The target is sporulation protein YqfC from Carboxydocella.

Target sequence: MSWKNWRQNLNQILDLPRDVTLNLPKIIVSGQVQAILENHRGVVEYSPERVRFQLEKGQLLLKGKDLVLRGILPEEAVVEGWITGIEFLE

Starting nanobody, numbered sequentially along the chain as the target is: QVQLQESGGGLVQAGGSLRLSCAVSGITVSDAVMYWYRQAPGKQRELVAIIFSNGNTYYADSAKGRFTISRDNTKNTVYLQMDNLKPEDTAVYYCNARKGSDNYWGQGTQVTVSS

The predicted pose of the binder on its target:
Amino acid sequence: MSWKNWRQNLNQILDLPRDVTLNLPKIIVSGQVQAILENHRGVVEYSPERVRFQLEKGQLLLKGKDLVLRGILPEEAVVEGWITGIEFLE
Amino acid sequence: QVQLQESGGGLVQAGGSLRLSCAVSGITVSDAVMYWYRQAPGKQRELVAIIFSNGNTYYADSAKGRFTISRDNTKNTVYLQMDNLKPEDTAVYYCNARKGSDNYWGQGTQVTVSS
Repeated sequence: MSWKNWRQNLNQILDLPRDVTLNLPKIIVSGQVQAILENHRGVVEYSPERVRFQLEKGQLLLKGKDLVLRGILPEEAVVEGWITGIEFLE
Repeated sequence: QVQLQESGGGLVQAGGSLRLSCAVSGITVSDAVMYWYRQAPGKQRELVAIIFSNGNTYYADSAKGRFTISRDNTKNTVYLQMDNLKPEDTAVYYCNARKGSDNYWGQGTQVTVSS
């Protein structure tokens, strides 16, 4: 998918049935000290500087300092520390 | 097809030890990220330990210093050694395997720690 088509891609997501859209990954970041990731598919890398999550499609990378995984449920994780970057990866 | 079978649970006195096993078929444990979770009655399922495909490990705070995750690639089996058990460790313990976006669960094994 290209960047130029992002609005069309959003409309495709918004047209999906509700049970499909409820499984989309969601990240909630409070300041630079806490991130809550919902609907992940597991942790694939952890260090105090990098936490990487599998998603249904692609991955999500949290970069920072003194990162700790807290409150990890099977599909929900809380990461605390000093967050310096958030990247969606292919 | 992928199957995960936990064993080794049971009743143990506080301060005691148990070793849980998760026998895996259908995938190679060293190609997956392997997890132990636990669930006490009325509570959400919570992480205990992770062993990543490269062999690195991660432990929840409740498990650090008392529990050890390991694997035996020749038996395609993951273990959870639980030492200095406490009544609050009472739960059903589940093995979980994730490879890519695929997600497989075992049926669970009961651990009961009496005071």

All structures and binding effects described here are computed predictions, and none has been measured.

What happens when the binder takes F52H in CDR2 together with G100L in CDR3? Predicted affinity is much lower, and the variant cannot be placed reliably on the target. In the starting design, Phe52 lies against the target strand formed by Val43, Val44, Glu45 and Tyr46, while Gly100 only grazes the target's Arg41 and Gln54. Histidine is smaller and more polar than phenylalanine, and leucine adds bulk where there was no side chain. Either change could be responsible, and the starting design remains the current lead.

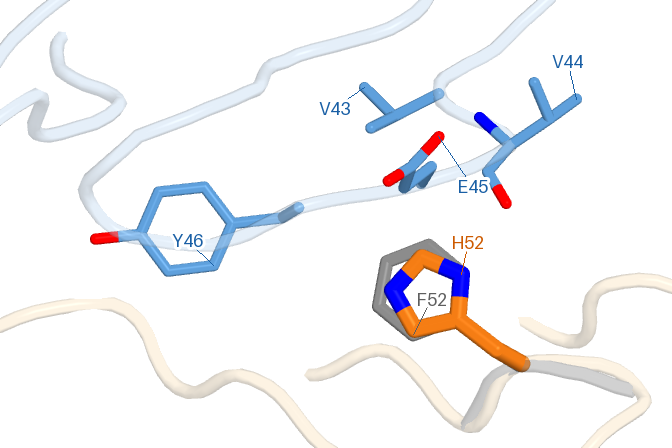
F52H overlaid on the starting pose, with the old side chain in gray, the new one in orange and target residues Val43, Val44, Glu45 and Tyr46 in blue. Throughout, dashed lines are the polar contacts of just the one model drawn; a bond that most other predictions lack is treated as absent in the text.

How does the binder respond to S53E and Y58F, both in CDR2? Predicted affinity is higher, and this variant becomes the current lead. Position 53 makes no lasting contact with the target as either serine or glutamate. Tyr58 rested against the target's Tyr46 and Leu69 and formed a hydrogen bond to the Leu69 backbone. Phe58 gives up that bond, keeps both neighbors and also touches Ile72. A plain aromatic ring plausibly suits this hydrophobic patch, but the gain belongs to the pair of mutations, and both are carried forward.

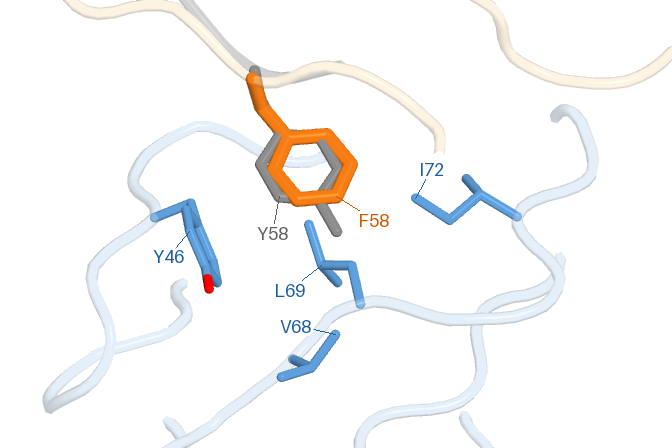
Y58F beside target residues Tyr46, Val68, Leu69 and Ile72.

What if V33T in CDR1 is combined with F58N? The result is a much lower predicted affinity, with no trustworthy model of the complex. In the current lead, the binder's Val33 touches the target's Val44, and Phe58 covers the patch of Tyr46, Leu69 and Ile72. Threonine resembles valine in shape but carries a hydroxyl, and asparagine replaces a broad ring with a short amide. Both put polar groups against largely nonpolar surfaces, which may explain the loss. Neither is kept.

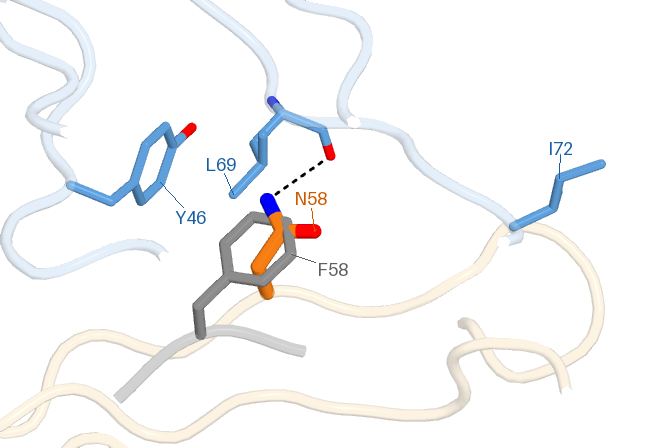
F58N with the target's Tyr46, Leu69 and Ile72.

What does F52L do on its own? It leaves predicted affinity far lower and the binding arrangement uncertain. Leucine is hydrophobic too, but its branched side chain lacks the flat face that Phe52 presents to target residues Val43 through Tyr46. Because this is a single mutation, the loss can be assigned to position 52, where hydrophobic character alone appears to be insufficient.

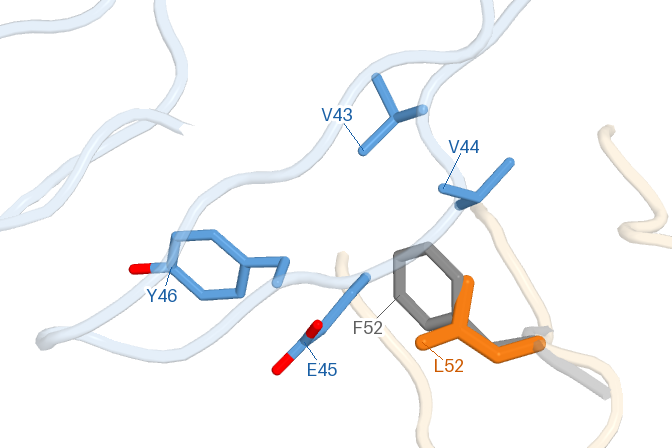
F52L overlaid on the current lead's pose, next to target residues Val43 through Tyr46.

How do V33A and Y35G, both in CDR1, affect the design? Predicted affinity is much lower than for the current lead, and no dependable pose emerges. Val33 had touched the target's Val44, and Tyr35 had made a hydrogen bond to the backbone of the target's Val43. Alanine shortens the first side chain and glycine removes the second. Together they probably leave this stretch of target strand poorly supported, though their shares of the loss cannot be separated.

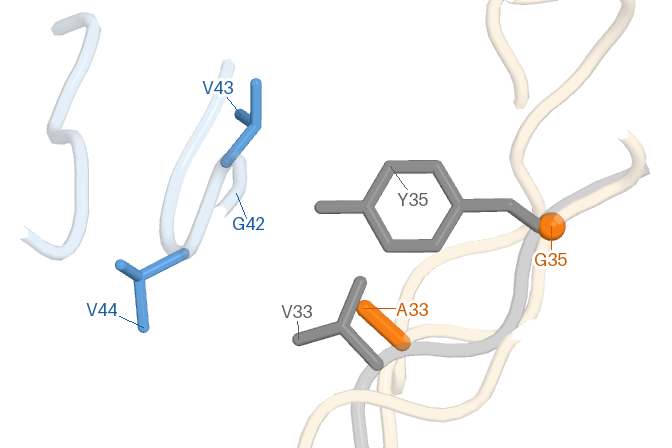
V33A and Y35G near the target's Gly42, Val43 and Val44.

What comes of F52Y, which adds a hydroxyl to the ring? Here predicted affinity is far lower, and the model cannot settle on a placement. Tyrosine retains the ring that lay along the target's Val43, Val44, Glu45 and Tyr46, so being aromatic is not enough either. The hydroxyl may lack room, or may be buried without a hydrogen-bonding partner. Taken with the leucine result, this suggests a site that is particular about both shape and polarity.

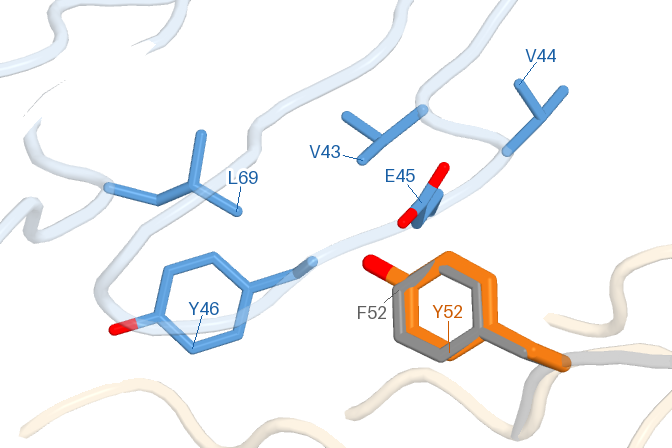
F52Y overlaid on the current lead's pose, with target residues Val43 through Tyr46 and Leu69.

What happens with F58R alongside R98N in CDR3? This pair gives a much lower predicted affinity and no credible bound structure. Arginine at position 58 brings a charge to the site where phenylalanine met the target's Tyr46, Leu69 and Ile72. The binder's Arg98 had lain against the target's Arg41 and Gly42 and formed hydrogen bonds to the backbones of Arg41 and Pro74. Asparagine is probably too short to do the same. With both sites altered, neither mutation can be singled out.

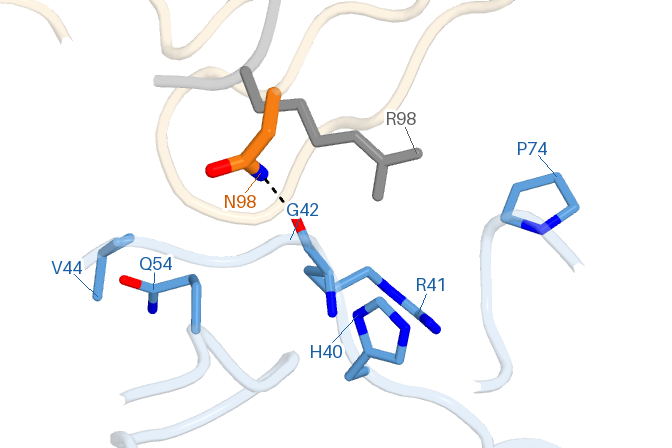
R98N among target residues His40, Arg41, Gly42, Val44, Gln54 and Pro74.

How does the binder fare with I50V in CDR2 and R98I? Its predicted affinity is far lower, and its position on the target is unresolved. Ile50 only brushes the target's Val43, and valine is one carbon smaller. Isoleucine at position 98 cannot make the side-chain hydrogen bonds open to arginine, and it branches close to the backbone, which may hinder a fit beside the target's Arg41 and Gly42. That is the larger chemical change, but a contribution from I50V cannot be excluded.

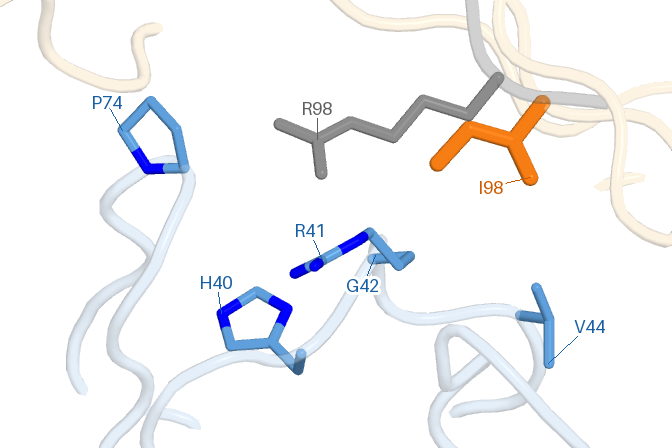
R98I with the target's His40, Arg41, Gly42, Val44 and Pro74.

What is the effect of Y35D with G100M? Predicted affinity is again much lower, with no reliable pose to inspect. Aspartate is far shorter than Tyr35 and is unlikely to reproduce its hydrogen bond to the target's Val43 backbone. Methionine adds a long side chain where Gly100 sat lightly by the target's Arg41 and Gln54. A glycine can matter despite having little contact, because it allows a loop to bend in ways other residues resist, so both mutations are plausible causes.

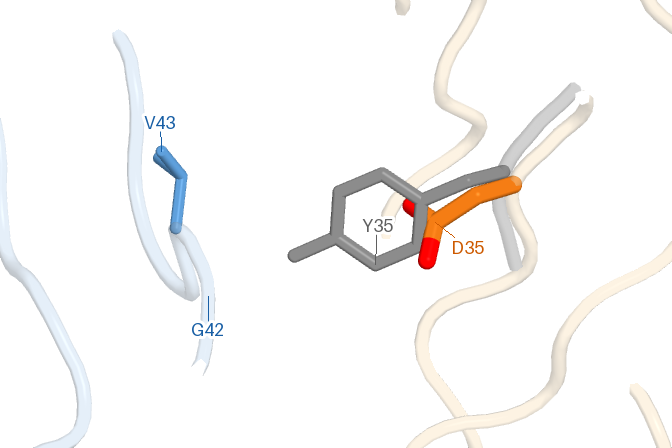
Y35D next to target residues Gly42 and Val43.

What if N56S is paired with F58Y, which brings back the original tyrosine? Predicted affinity is about the same, and the current lead stays in place. Neither asparagine nor serine at position 56 holds a steady contact with the target. Tyr58 regains its hydrogen bond to the target's Leu69 backbone and still meets Tyr46 and Leu69, but it loses the contact with Ile72. The exchange may be roughly even. Position 58 seems to accept either ring, which is a reason not to credit the earlier gain to Y58F alone.

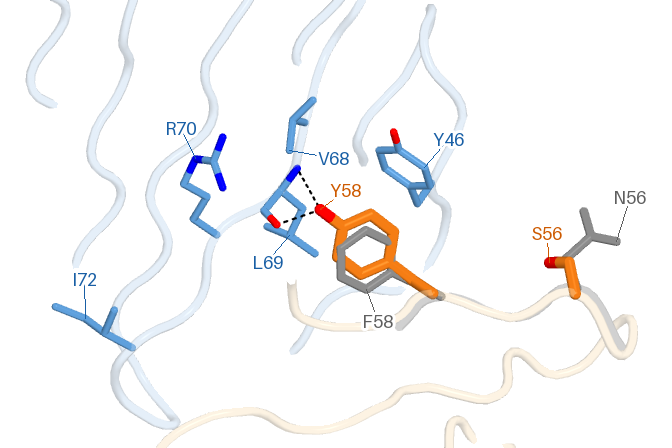
F58Y and N56S, shown with the target's Tyr46, Val68, Leu69, Arg70 and Ile72.

How does methionine serve at position 52, in the single mutation F52M? The variant has a far lower predicted affinity and no convincing placement. Methionine is nonpolar and flexible, but it cannot offer the rigid, flat surface that phenylalanine lays against target residues Val43 through Tyr46. Leucine, tyrosine and methionine have now each been tried alone here with the same result. The simplest inference is that the site favors a flat ring with no polar addition.

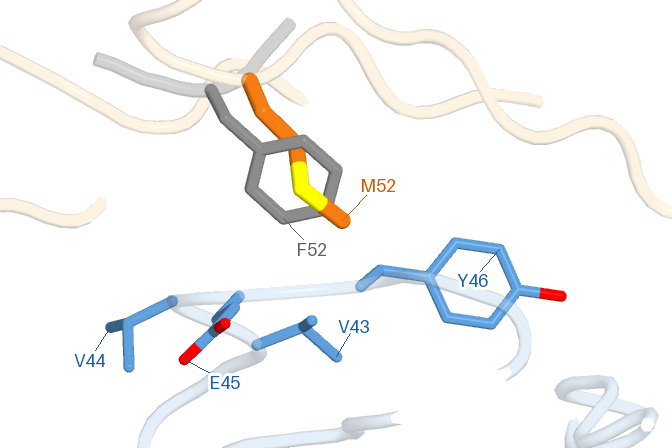
F52M beside the target's Val43, Val44, Glu45 and Tyr46.

What follows from Y35R together with S101A in CDR3? Predicted affinity is much lower, and the complex is not modelled with any certainty. Arginine is long and can donate hydrogen bonds, but it replaces the rigid Tyr35 with a flexible, charged group near the target's Val43 backbone. Ser101 makes only glancing contact with the target's Arg41, Gln54, Leu55 and Glu56, and alanine removes its hydroxyl. The change at position 35 looks more disruptive, although this variant does not isolate it.

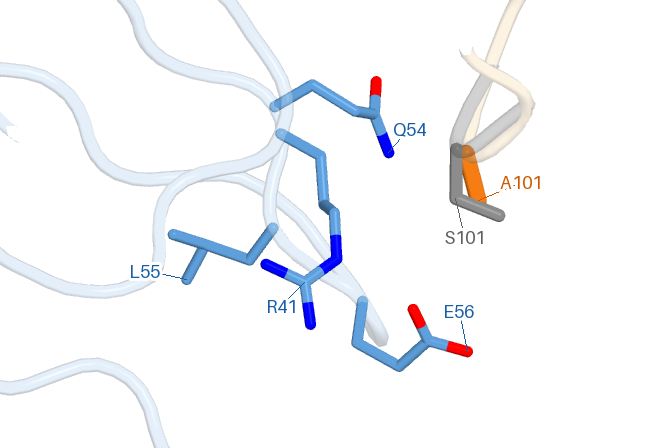
S101A overlaid on the current lead's pose, with target residues Arg41, Gln54, Leu55 and Glu56.

What happens when R98I is paired with F58L? This combination also leaves predicted affinity far lower, without a well-defined pose. Leucine keeps position 58 hydrophobic but offers less surface to the target's Tyr46, Leu69 and Ile72. Isoleucine again displaces the arginine that bonded to the backbones of the target's Arg41 and Pro74. Both variants containing Ile98 have fared poorly, which casts suspicion on it, but each carried a second mutation.

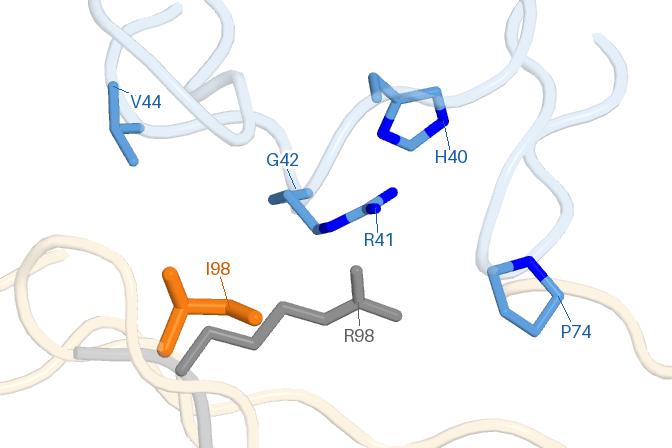
R98I near target residues His40, Arg41, Gly42, Val44 and Pro74.

What does a large ring do at position 101, as in S101F? Predicted affinity is much lower, although the variant can still be placed on the target. Ser101 had lightly touched the target's Arg41, Gln54, Leu55 and Glu56, whereas Phe101 rests against Glu56. Elsewhere, the binder's Val33 loses its contact with the target's Val44. The ring may suit this mostly polar surface poorly and shift the neighboring loops. A firmer contact at the mutated residue does not guarantee a better interface overall.

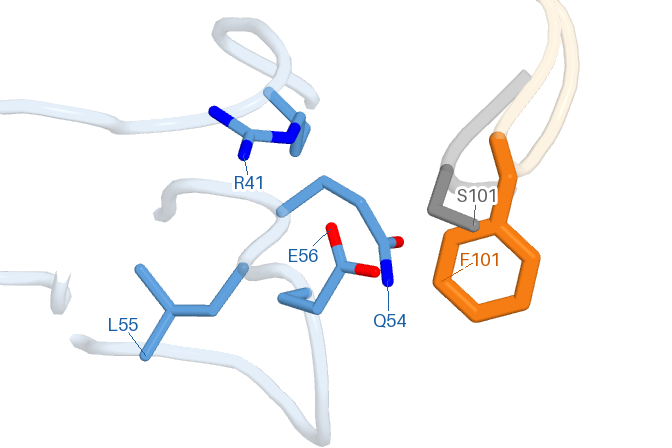
S101F with the target's Arg41, Gln54, Leu55 and Glu56.

How do Y35H and G100S work in combination? They give a far lower predicted affinity, and the binder's placement is in doubt. Histidine is aromatic and can form hydrogen bonds, but it is shorter than Tyr35 and may not reach the target's Val43 backbone. Serine is a small addition at position 100, near the target's Arg41 and Gln54, yet it could still restrict the shape of CDR3. Either explanation fits.

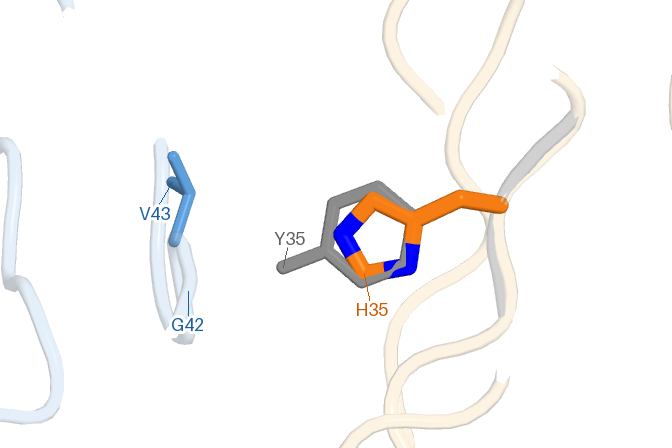
Y35H overlaid on the current lead's pose, beside target residues Gly42 and Val43.

And what if G100S is accompanied by Y35N? Once more predicted affinity is much lower, with no pose that can be trusted. Asparagine has hydrogen-bonding groups but lacks the ring and reach of the tyrosine that bonded to the target's Val43. Serine again takes the place of the glycine that skirted the target's Arg41 and Gln54. Every variant so far that alters position 35 or 100 has fared badly, though neither position has been changed alone.

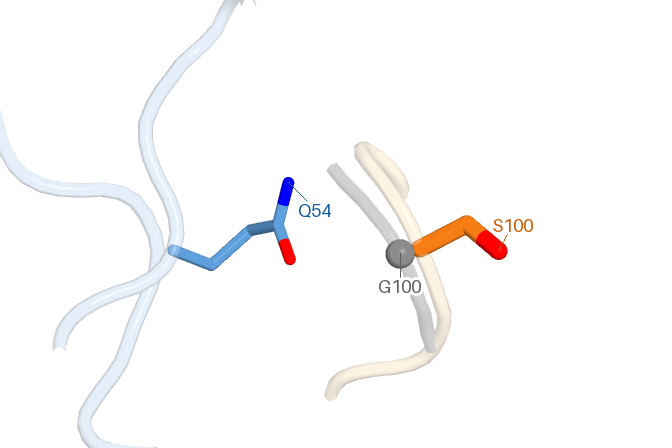
G100S overlaid on the current lead's pose, near the target's Gln54.

What does R98L do by itself? Predicted affinity is higher, and the variant becomes the current lead. Leu98 gives up arginine's hydrogen bonds to the backbones of the target's Arg41 and Pro74, but it stays against Arg41 and Gly42 and adds contact with Gln54. Other binder residues benefit as well. Ser101 gains a backbone hydrogen bond to Arg41 and closer contact with Gln54, and the framework residue Tyr37 now touches the target's Leu73.

Removing a positive charge beside Arg41 may help, but the variants with uncharged asparagine or isoleucine here fared poorly. Their partner mutations could be responsible, or leucine's particular shape may let CDR3 settle closer to the target.

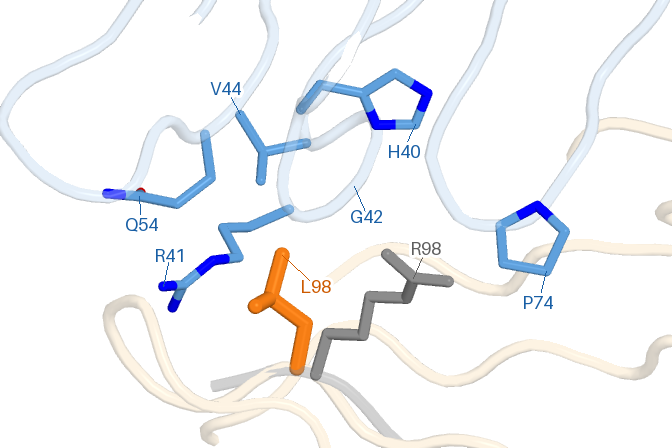
R98L among the target's His40, Arg41, Gly42, Val44, Gln54 and Pro74.

What happens if that leucine becomes phenylalanine, in L98F? Predicted affinity is far lower than for the current lead, and the binding arrangement becomes uncertain. Leu98 fitted against the target's Arg41, Gly42 and Gln54. A wide, rigid ring may crowd a space that accommodates leucine or a slender, flexible arginine. Leucine is retained.

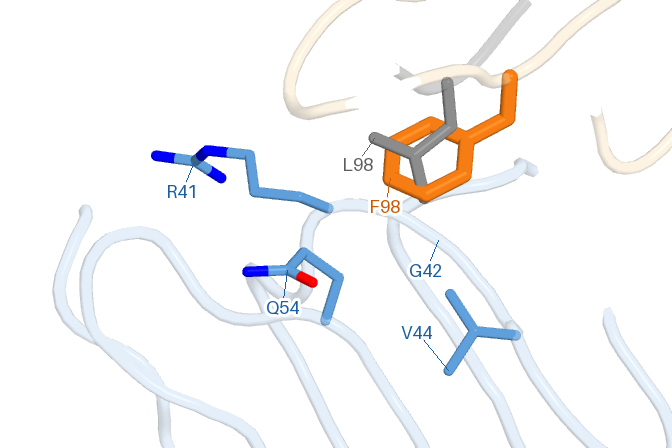
L98F with target residues Arg41, Gly42, Val44 and Gln54.

The best design overall carries S53E, Y58F and R98L. Its predicted affinity is much higher than that of the starting nanobody, and its interface is modelled with confidence.

Final sequence: QVQLQESGGGLVQAGGSLRLSCAVSGITVSDAVMYWYRQAPGKQRELVAIIFENGNTFYADSAKGRFTISRDNTKNTVYLQMDNLKPEDTAVYYCNALKGSDNYWGQGTQVTVSS

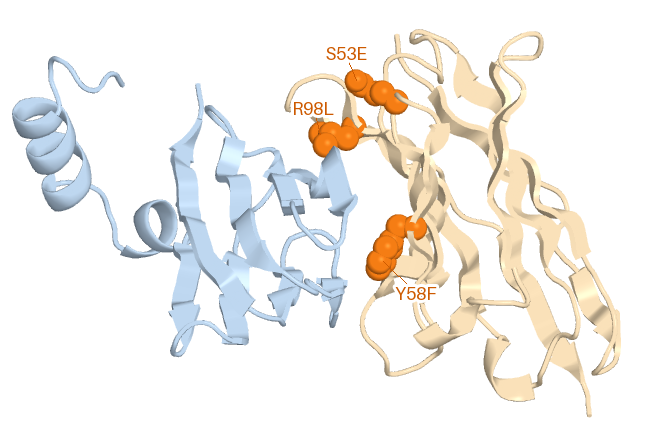
The whole final complex, with the target in pale blue, the binder in pale orange and the side chains that differ from the start as orange spheres.

What, then, does this target want from a binder? The predictions favor phenylalanine at binder position 52, lying along the target strand from Val43 to Tyr46, and phenylalanine or tyrosine at position 58, over the target's Tyr46 and Leu69. At position 98 they favor leucine, against the target's Arg41, Gly42 and Gln54. Nearby, the small polar Ser101 and Asn103 of the binder form hydrogen bonds with Arg41. Val33, which touches the target's Val44, Tyr35, which bonds to its Val43 backbone, and Gly100 are best retained, though the evidence for them comes only from paired mutations.

The binder's framework also carries part of the modelled interface, although none of these residues was varied. Tyr37, Gln44, Arg45 and Trp105 gather around the target's Leu73 and Pro74. Leu47 rests against the target's Ile72 and shares a backbone hydrogen bond with it, and Asp61 forms a salt bridge with the target's Arg70.

The predictions argue most clearly against leucine, methionine or tyrosine at position 52 and against phenylalanine at position 98 or 101. Less directly, they discourage non-aromatic residues at position 58 and asparagine or isoleucine at position 98. Throughout, they favor side chains closely matched to the shape of their site, even at the cost of a hydrogen bond.